# Side-chain changes in a nanobody designed against a Pontibacillus MoaD/ThiS family protein

Target, a MoaD/ThiS family protein from Pontibacillus: MVKVLLLAQFQEAAGRESVEMEAGGQTVAHVKSTLKENYNVLDLDHAQVTVNDEYKDMDTELSDGDTVAFIPPQS

Starting nanobody, numbered sequentially along the chain: QVQLQESGGGLVQPGGSLRLSCAASGSTFSIRMMGWYRQVPGKERELVATIFSSGNTYFADSARGRFTISRGNAKNTVYLQMNNLKPEDTAVYYCWSAAYSDRVTFTWGQGTQVTVSS

Predicted complex (target, then binder):
Amino acid sequence: MVKVLLLAQFQEAAGRESVEMEAGGQTVAHVKSTLKENYNVLDLDHAQVTVNDEYKDMDTELSDGDTVAFIPPQS
Amino acid sequence: QVQLQESGGGLVQPGGSLRLSCAASGSTFSIRMMGWYRQVPGKERELVATIFSSGNTYFADSARGRFTISRGNAKNTVYLQMNNLKPEDTAVYYCWSAAYSDRVTFTWGQGTQVTVSS
């Protein structure tokens, strides 16, 4: 299980502060797709992401127990 | 299990500075993020700043360059230094924390009023 934290507008769009999903062995991009499809969080194209509190790219591979956070983009 | 107490709000003139404090107590060992939201009555909360246990930070565009976020020596207290304050910074500022254990738990403070008015 991967824990996914939703901040700011992403939290408001999903109606919850966090979700858990089966994403071990998948990428952050997979988590993004799941949030769009299953949780109606559609505004993720420019979001920043952290994995275990470190900024990471969308192609980062995840393991069980990882925590992923989606953060508003910075200009 | 985690309790948050904000302080440091008040009335300040435009261009002034304030330093907000947020002290966490209770089961604080699993806190991984702390930060600040603000809310103008009748509007949705706006994320202002976040500090991660790694030391990484995030700032909203409205705050970047004017605000800094830091952690106290005990790491259970977070400070928001707000410089060059503007009337549009007037809001209730809420501290929040996210703790990771068997689940993610968000905790919110009661809020502290910041008023920027001449």

All structures and binding outcomes described here were computed, and none was tested experimentally.

## 1. Positions 52 and 57

The first trial changed phenylalanine 52 to glutamine and threonine 57 to valine, both in the nanobody's CDR2. Phe52 had packed against target Thr50, Asp53 and Ile71, while the backbone of Thr57 hydrogen-bonded to target Tyr55. Once these changes were made, the predicted interaction was severely undermined, and the starting design remained the parent sequence. No reliable binding pose emerged. A polar amide may have been a poor substitute for the ring beside target Ile71, although the changes were not tested separately.

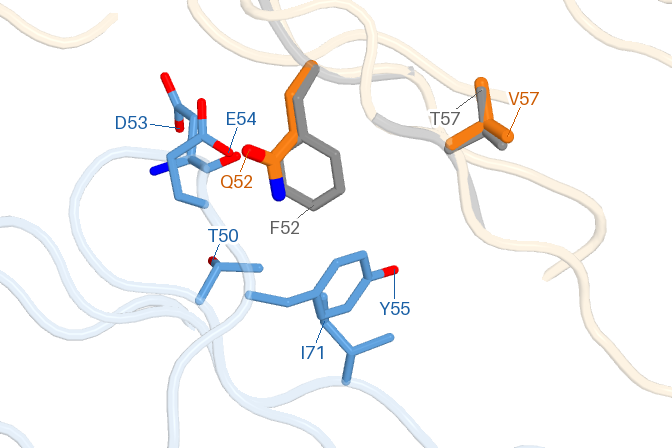
Phenylalanine 52 to glutamine and threonine 57 to valine, overlaid on the parent pose near target Thr50, Asp53, Tyr55 and Ile71, with old side chains gray, new ones orange and target residues blue. In every panel, a dashed line is a polar contact in that particular model; only those that persist from model to model count as bonds in the text.

## 2. Positions 52 and 106

Phenylalanine 52 to tyrosine was paired with phenylalanine 106 to valine in CDR3, where the ring had rested on target Leu5, Leu7 and Glu17. The pair seemed highly unfavorable to predicted binding and was discarded. Again the complex could not be modelled with confidence. Valine may have covered the leucines poorly, or the added hydroxyl may have fitted badly at position 52.

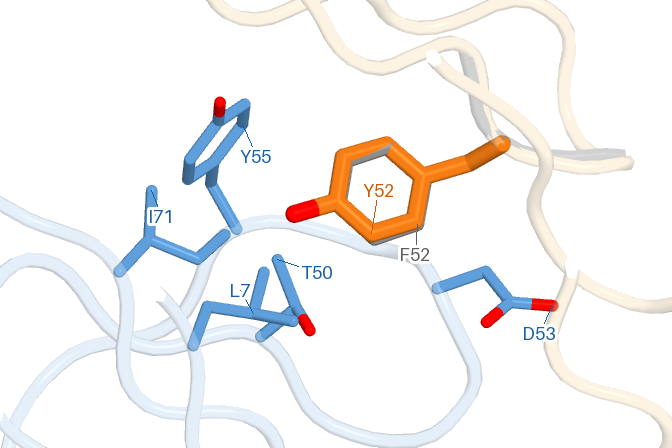
Phenylalanine 52 to tyrosine, overlaid on the parent pose near target Thr50, Asp53 and Ile71.

## 3. Position 59

Phenylalanine 59 in CDR2, whose backbone hydrogen-bonded to target Gln74, was changed to leucine. According to the model, this probably left recognition intact, and the parent sequence was retained. Leu59 kept the backbone bond, which evidently did not require a ring, and nanobody Arg45 gained a hydrogen bond to target Gln11.

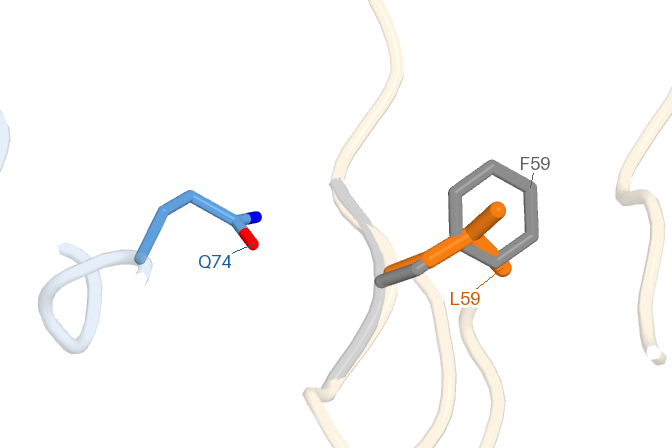
Phenylalanine 59 to leucine, beside target Gln74.

## 4. Position 32

This trial changed arginine 32 to glycine in CDR1, where the arginine had formed a salt bridge with target Asp53. With this change made, the predicted interaction was strengthened, and the variant became the parent sequence. Gly32 scarcely reached Asp53, but nanobody Tyr100 now packed against target Lys3 and Asp53, and nanobody Met33 against target Leu7. The long arginine may have obstructed packing worth more than its salt bridge.

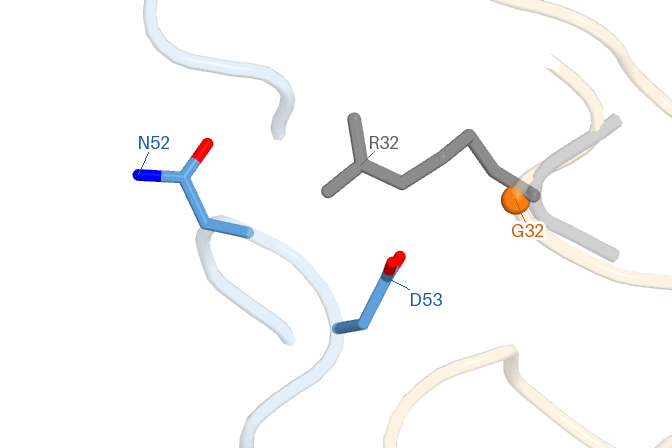
Arginine 32 to glycine, near target Asn52 and Asp53.

## 5. Positions 50 and 103

Threonine 50 to valine in CDR2 accompanied arginine 103 to histidine in CDR3. The threonine had no stable target contact, and the arginine only grazed target Lys3 and Glu20. Together they appeared favorable to predicted binding, and both were carried forward. Val50 lightly touched target Leu7, while His103 hydrogen-bonded to Glu20. That bond offered a plausible explanation, but neither change was isolated.

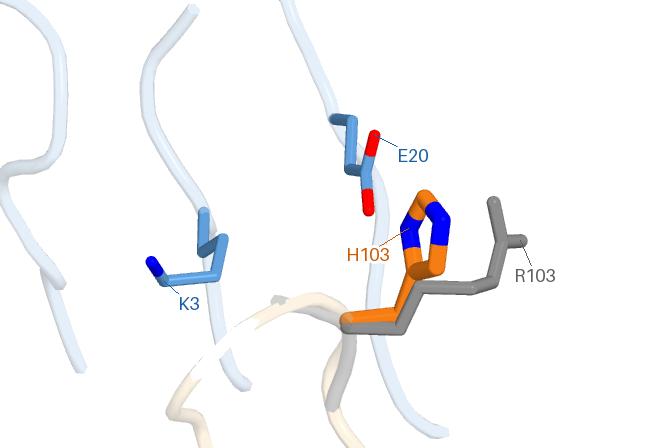
Arginine 103 to histidine, near target Lys3 and Glu20.

## 6. Positions 32 and 103

Glycine 32 to arginine and histidine 103 to arginine restored the original residues, replacing a marginal contact with target Asp53 and the hydrogen bond to target Glu20. In the model, this probably impaired recognition severely, and the variant was rejected. Arg32 regained its salt bridge, but Arg103 made no bond to Glu20. Nanobody Tyr100 also lost its contacts with target Lys3 and Asp53, consistent with Arg32 competing for space.

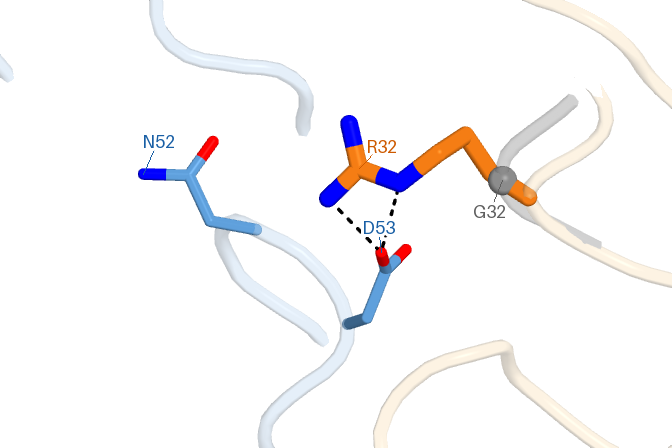
Glycine 32 to arginine, near target Asn52 and Asp53.

## 7. Positions 56 and 103

Asparagine 56 to arginine in CDR2 was combined with histidine 103 to glycine. Asn56 had hydrogen-bonded to target Glu54 and the Asp53 backbone and packed on Tyr55, while His103 bonded to target Glu20. After these changes, the predicted interaction was greatly weakened, and neither was kept. Those hydrogen bonds disappeared, as did the one between nanobody Thr57 and Tyr55, although Arg56 still packed there. Positive charge apparently could not replace well-placed bonds on this acidic loop.

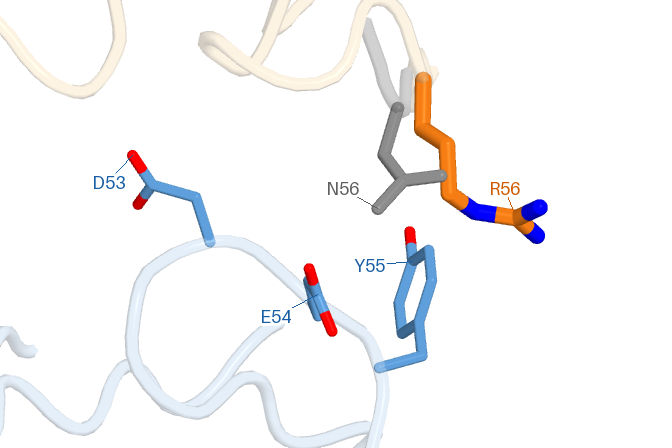
Asparagine 56 to arginine, beside target Asp53, Glu54 and Tyr55.

## 8. Positions 57 and 59

The changes were threonine 57 to serine and phenylalanine 59 to tyrosine, at residues whose backbones bonded to target Tyr55 and Gln74, respectively. The combination seemed unfavorable to predicted binding and was dropped. Ser57 kept its bond, whereas Tyr59 only brushed Gln74. Nanobody Met33 also lost its packing on target Leu7, and nanobody Tyr100 its backbone bond to target Lys3, suggesting a wider shift in the fit.

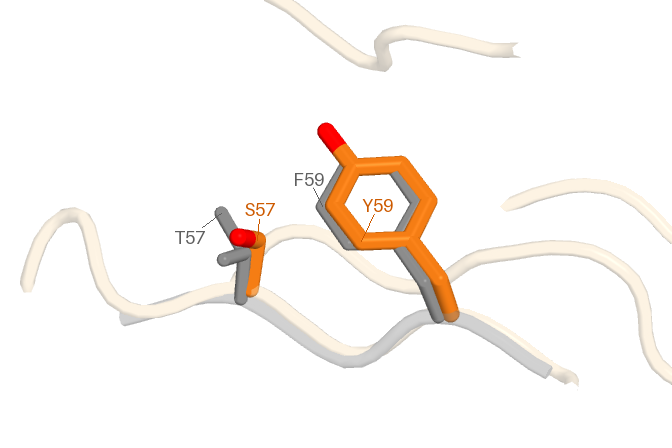
Threonine 57 to serine and phenylalanine 59 to tyrosine, with no target residue close enough to draw.

## 9. Positions 59 and 96

Phenylalanine 59 to leucine was revisited alongside tryptophan 96 to leucine in CDR3. Phe59 still bonded to target Gln74, while Trp96 made only glancing contact with target Leu7. By the model's estimate, the pair probably enhanced recognition, and it entered the parent sequence. Neither leucine touched the target steadily. Nanobody Phe52 gained packing on target Ala69, but nanobody Met33 and Tyr100 lost contacts with target Leu5 and Lys3, respectively. The contacts did not readily explain the improvement.

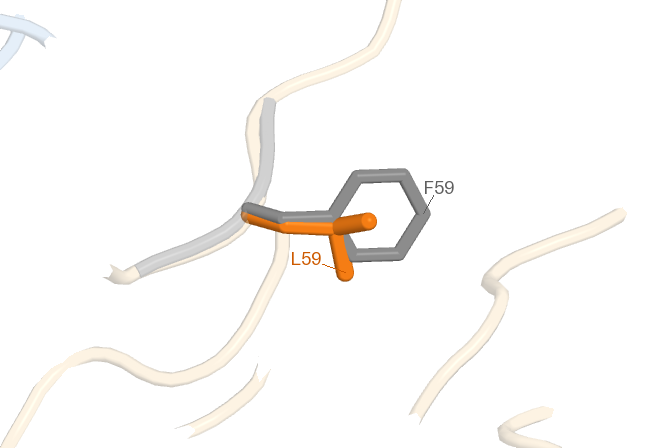
Phenylalanine 59 to leucine, with no target residue close enough to draw.

## 10. Positions 32 and 103

Glycine 32 to arginine and histidine 103 to arginine were repeated in the new parent sequence, where Gly32 grazed target Asp53 and His103 bonded to and packed on target Glu20. Once they were introduced, the predicted interaction was badly undermined, so the variant was set aside. Arg32 packed on Asp53 without a salt bridge, and Arg103 lost the bond to Glu20. Nanobody Tyr100 lost its packing and hydrogen bond with Asp53, again suggesting displacement by Arg32.

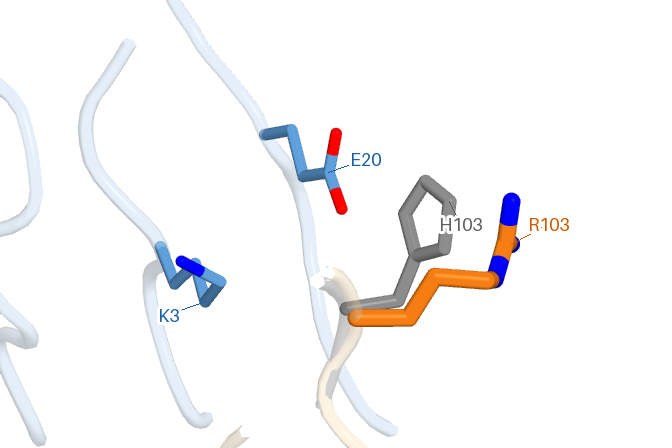
Histidine 103 to arginine, near target Lys3 and Glu20.

## 11. Position 57

Threonine 57, bonded through its backbone to target Tyr55, was changed to isoleucine. This appeared inconsequential for predicted binding, and the parent sequence stood. Ile57 made the same bond, so the threonine hydroxyl was probably dispensable.

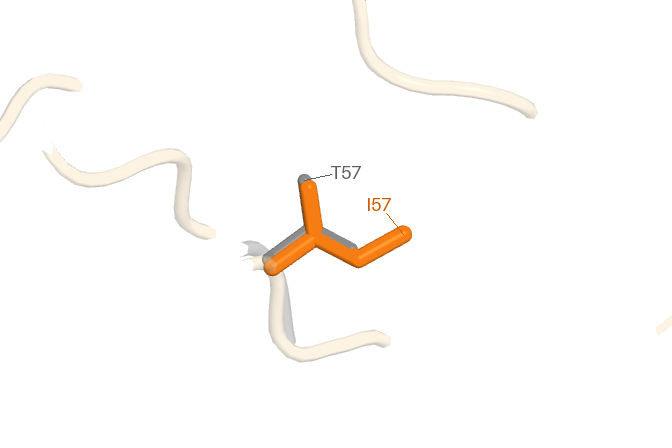
Threonine 57 to isoleucine, with no target residue close enough to draw.

## 12. Positions 99 and 102

Alanine 99 to aspartate and aspartate 102 to asparagine both lay in CDR3. Ala99 had no stable target contact, and Asp102 sat at the margin of target Lys3 and Glu20. According to the model, they probably improved recognition, and both were adopted. Asp99 made no steady contact either. Asn102 and nanobody Tyr100 gained backbone hydrogen bonds to Lys3, while nanobody Ser101 lost its own. Removing a negative charge near Glu20 may have helped the loop settle, though the individual contributions remained unresolved.

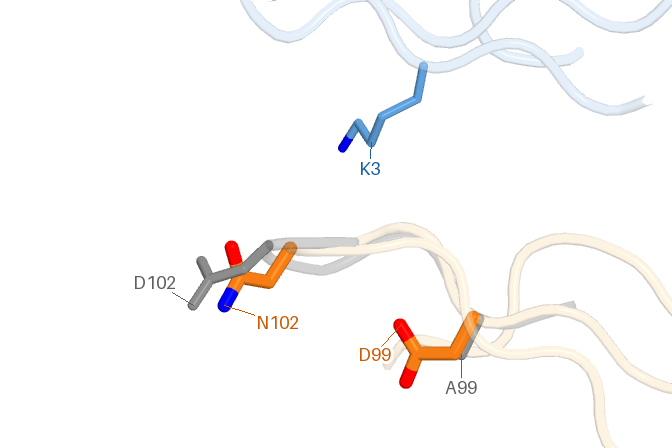
Aspartate 102 to asparagine and alanine 99 to aspartate, with target Lys3.

## 13. Positions 30 and 103

Serine 30 to glycine, at a CDR1 position without steady target contact, was paired with histidine 103 to arginine, at the residue bonded to target Glu20. With both in place, the predicted interaction was preserved, and the parent sequence was kept. Gly30 remained out of steady contact, and Arg103 merely skimmed Glu20. The histidine's bond thus seemed dispensable here, pointing to Arg32 as the likelier liability in trials 6 and 10, although the backgrounds differed.

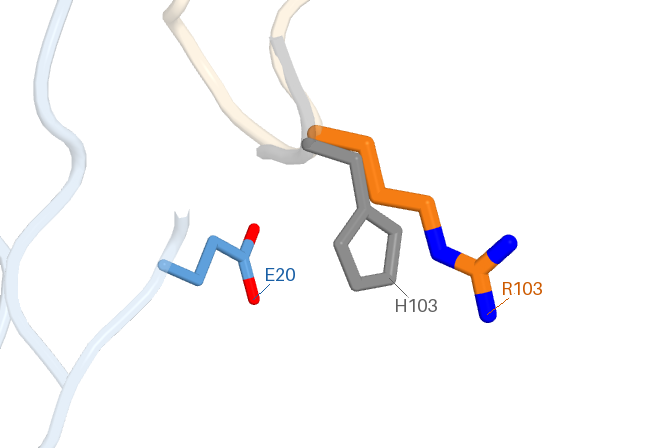
Histidine 103 to arginine, beside target Glu20.

## 14. Positions 58 and 100

This trial combined tyrosine 58 to tryptophan in CDR2 with tyrosine 100 to glutamate in CDR3. Tyr58 had packed on target Ile71 and Pro72. Tyr100 had packed on target Leu5, Asp53 and Thr67, hydrogen-bonding to Asp53 and, through its backbone, to Lys3. The pair seemed strongly detrimental to predicted binding and was rejected. Trp58 kept its packing, reached target Gln74 and bonded to the Pro72 backbone, but nanobody Leu47 lost contact with Pro72. Glu100 left Leu5 and placed a negative charge near Asp53, a likely source of repulsion.

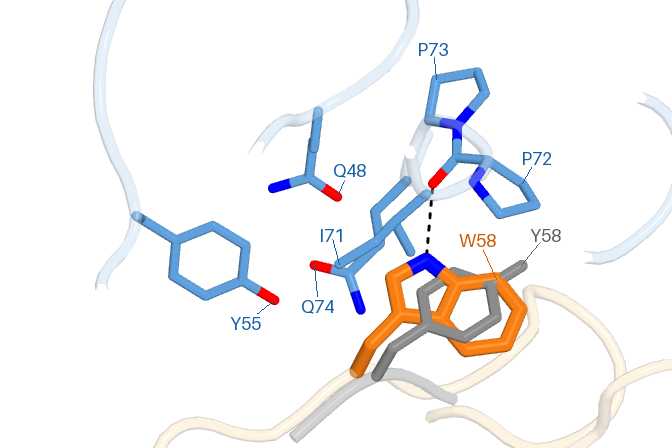
Tyrosine 58 to tryptophan, near target Ile71, Pro72 and Gln74.

## 15. Positions 58 and 104

Tyrosine 58 to serine was tested with valine 104 to arginine in CDR3. The tyrosine had covered target Ile71 and Pro72, and the valine had packed on target Lys3, Leu5 and Ser18. In the model, these changes probably impaired recognition greatly, and neither was retained. No dependable pose was found. Lost ring packing, a positive charge beside Lys3, or both could have been responsible.

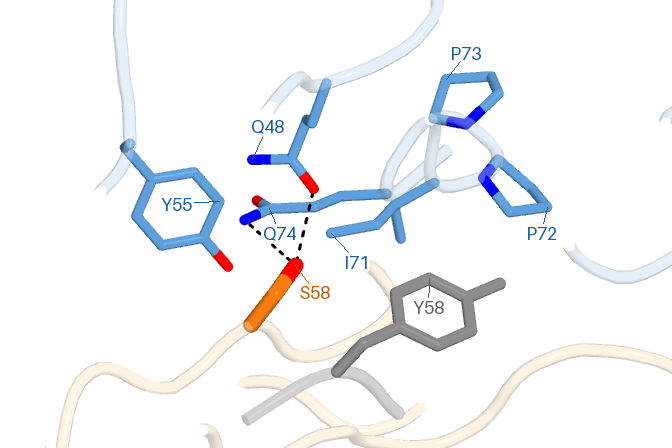
Tyrosine 58 to serine, near target Tyr55, Ile71 and Pro72.

## 16. Positions 54 and 101

Serine 54 to threonine in CDR2 accompanied serine 101 to tyrosine in CDR3. Ser54 had packed on target Asp53 and bonded to its backbone, while Ser101 only grazed target Lys3. After the changes, the predicted interaction was about as strong as before, and the parent sequence stayed. Thr54 kept the serine's contacts and added packing on target Glu54, and Tyr101 made a backbone bond to Lys3. Nanobody Phe106 lost its packing on target Leu5, perhaps offsetting these gains.

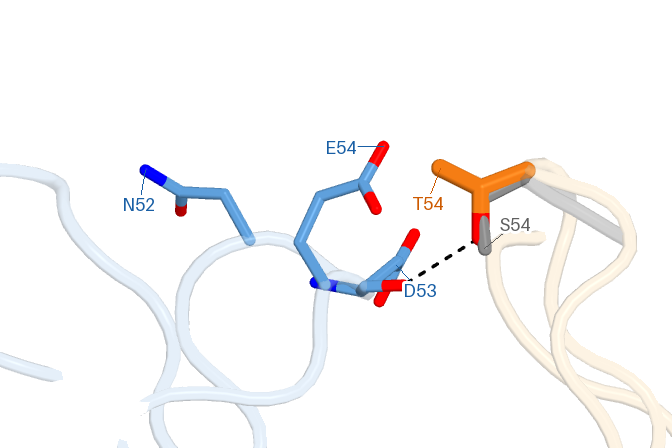
Serine 54 to threonine, near target Asp53 and Glu54.

## 17. Positions 33 and 102

Methionine 33 to phenylalanine in CDR1 was paired with asparagine 102 to proline. Met33 had packed on target Leu7, and the Asn102 backbone had bonded to target Lys3. The combination appeared unfavorable to predicted binding and was discarded. Phe33 reached target Leu5 as well as Leu7, and Pro102 kept the backbone bond, but nanobody Phe52 lost contact with target Ala69. The rigid ring may have crowded its neighbors, or proline may have strained CDR3.

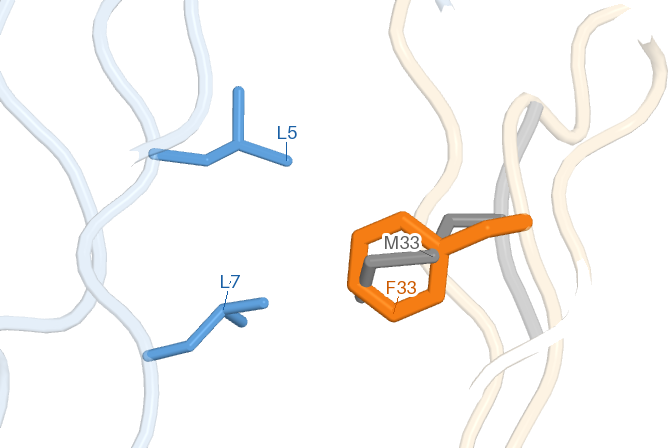
Methionine 33 to phenylalanine, beside target Leu5 and Leu7.

## 18. Position 100

Tyrosine 100, which packed on target Leu5, Asp53 and Thr67 and bonded to Asp53 and Lys3, was changed to tryptophan. By the model's estimate, this probably caused a large loss of recognition, and tyrosine was retained. Trp100 preserved the packing and the backbone bond to Lys3 but not the hydrogen bond to Asp53. That bond was probably important, although the larger ring might also have fitted poorly.

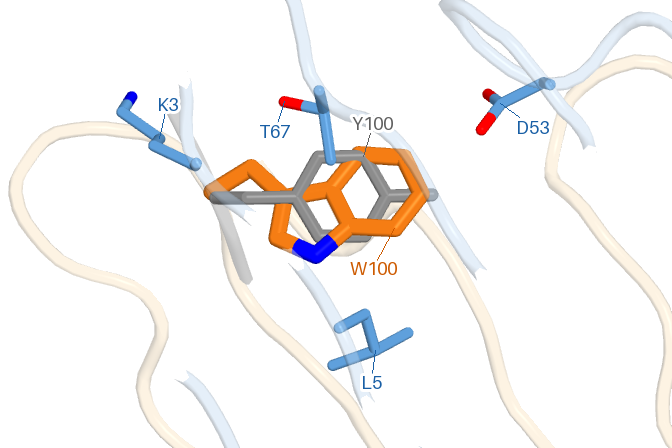
Tyrosine 100 to tryptophan, among target Lys3, Leu5, Asp53 and Thr67.

## 19. Position 100

Changing tyrosine 100 to phenylalanine removed only the hydroxyl from the residue that bonded to target Asp53. Once this change was made, the predicted interaction was sharply weakened, and the parent sequence was kept. Phe100 still packed on target Leu5 and Thr67 and bonded to Lys3, but it lost its contacts with Asp53, and nanobody Asn102 lost its bond to Lys3. Every replacement tried at this position had lacked the bond to Asp53, suggesting that the hydroxyl anchored CDR3.

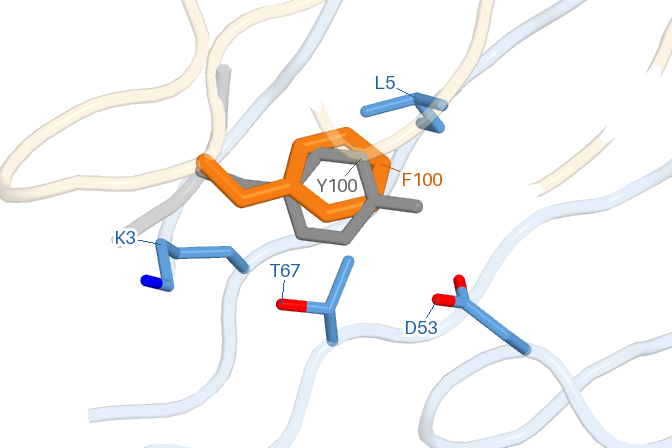
Tyrosine 100 to phenylalanine, among target Lys3, Leu5, Asp53 and Thr67.

## The resulting design and the target's preferences

The best design arose in trial 12. It carried arginine 32 to glycine, threonine 50 to valine, phenylalanine 59 to leucine, tryptophan 96 to leucine, alanine 99 to aspartate, aspartate 102 to asparagine and arginine 103 to histidine. Its interface was modelled with confidence, and its predicted binding was far better than that of the starting nanobody.

Final sequence: QVQLQESGGGLVQPGGSLRLSCAASGSTFSIGMMGWYRQVPGKERELVAVIFSSGNTYLADSARGRFTISRGNAKNTVYLQMNNLKPEDTAVYYCLSADYSNHVTFTWGQGTQVTVSS

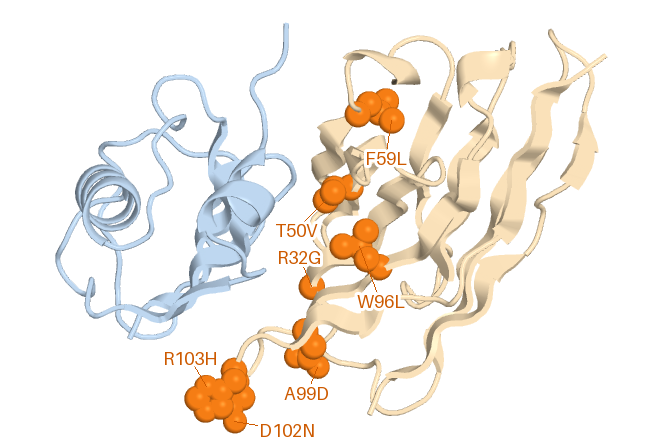
The final complex, with the target pale blue, the nanobody pale orange and side chains that differ from the start shown as orange spheres.

The predictions most clearly favored tyrosine at nanobody position 100, with its ring on target Leu5 and Thr67 and its hydroxyl available to Asp53. They also favored glycine over arginine at position 32, apparently to leave room for that tyrosine. Evidence from paired changes supported keeping nanobody Phe52 and Tyr58 around target Ile71, and the nonpolar Met33, Val104 and Phe106 over target Leu5 and Leu7. Short polar residues at nanobody positions 53, 54 and 56 supplied hydrogen bonds to the target's Asp53 and Glu54 loop, while neutral Asn102 and His103 suited the region around target Lys3 and Glu20. Position 57, which bonded through its backbone, tolerated isoleucine.

The predictions disfavored replacing Tyr100, even with another aromatic residue, and restoring arginine at position 32. Less certainly, they argued against an acidic side chain facing target Asp53, arginine at nanobody position 56 or 104, and smaller residues in place of the nanobody's rings at 52, 58 and 106.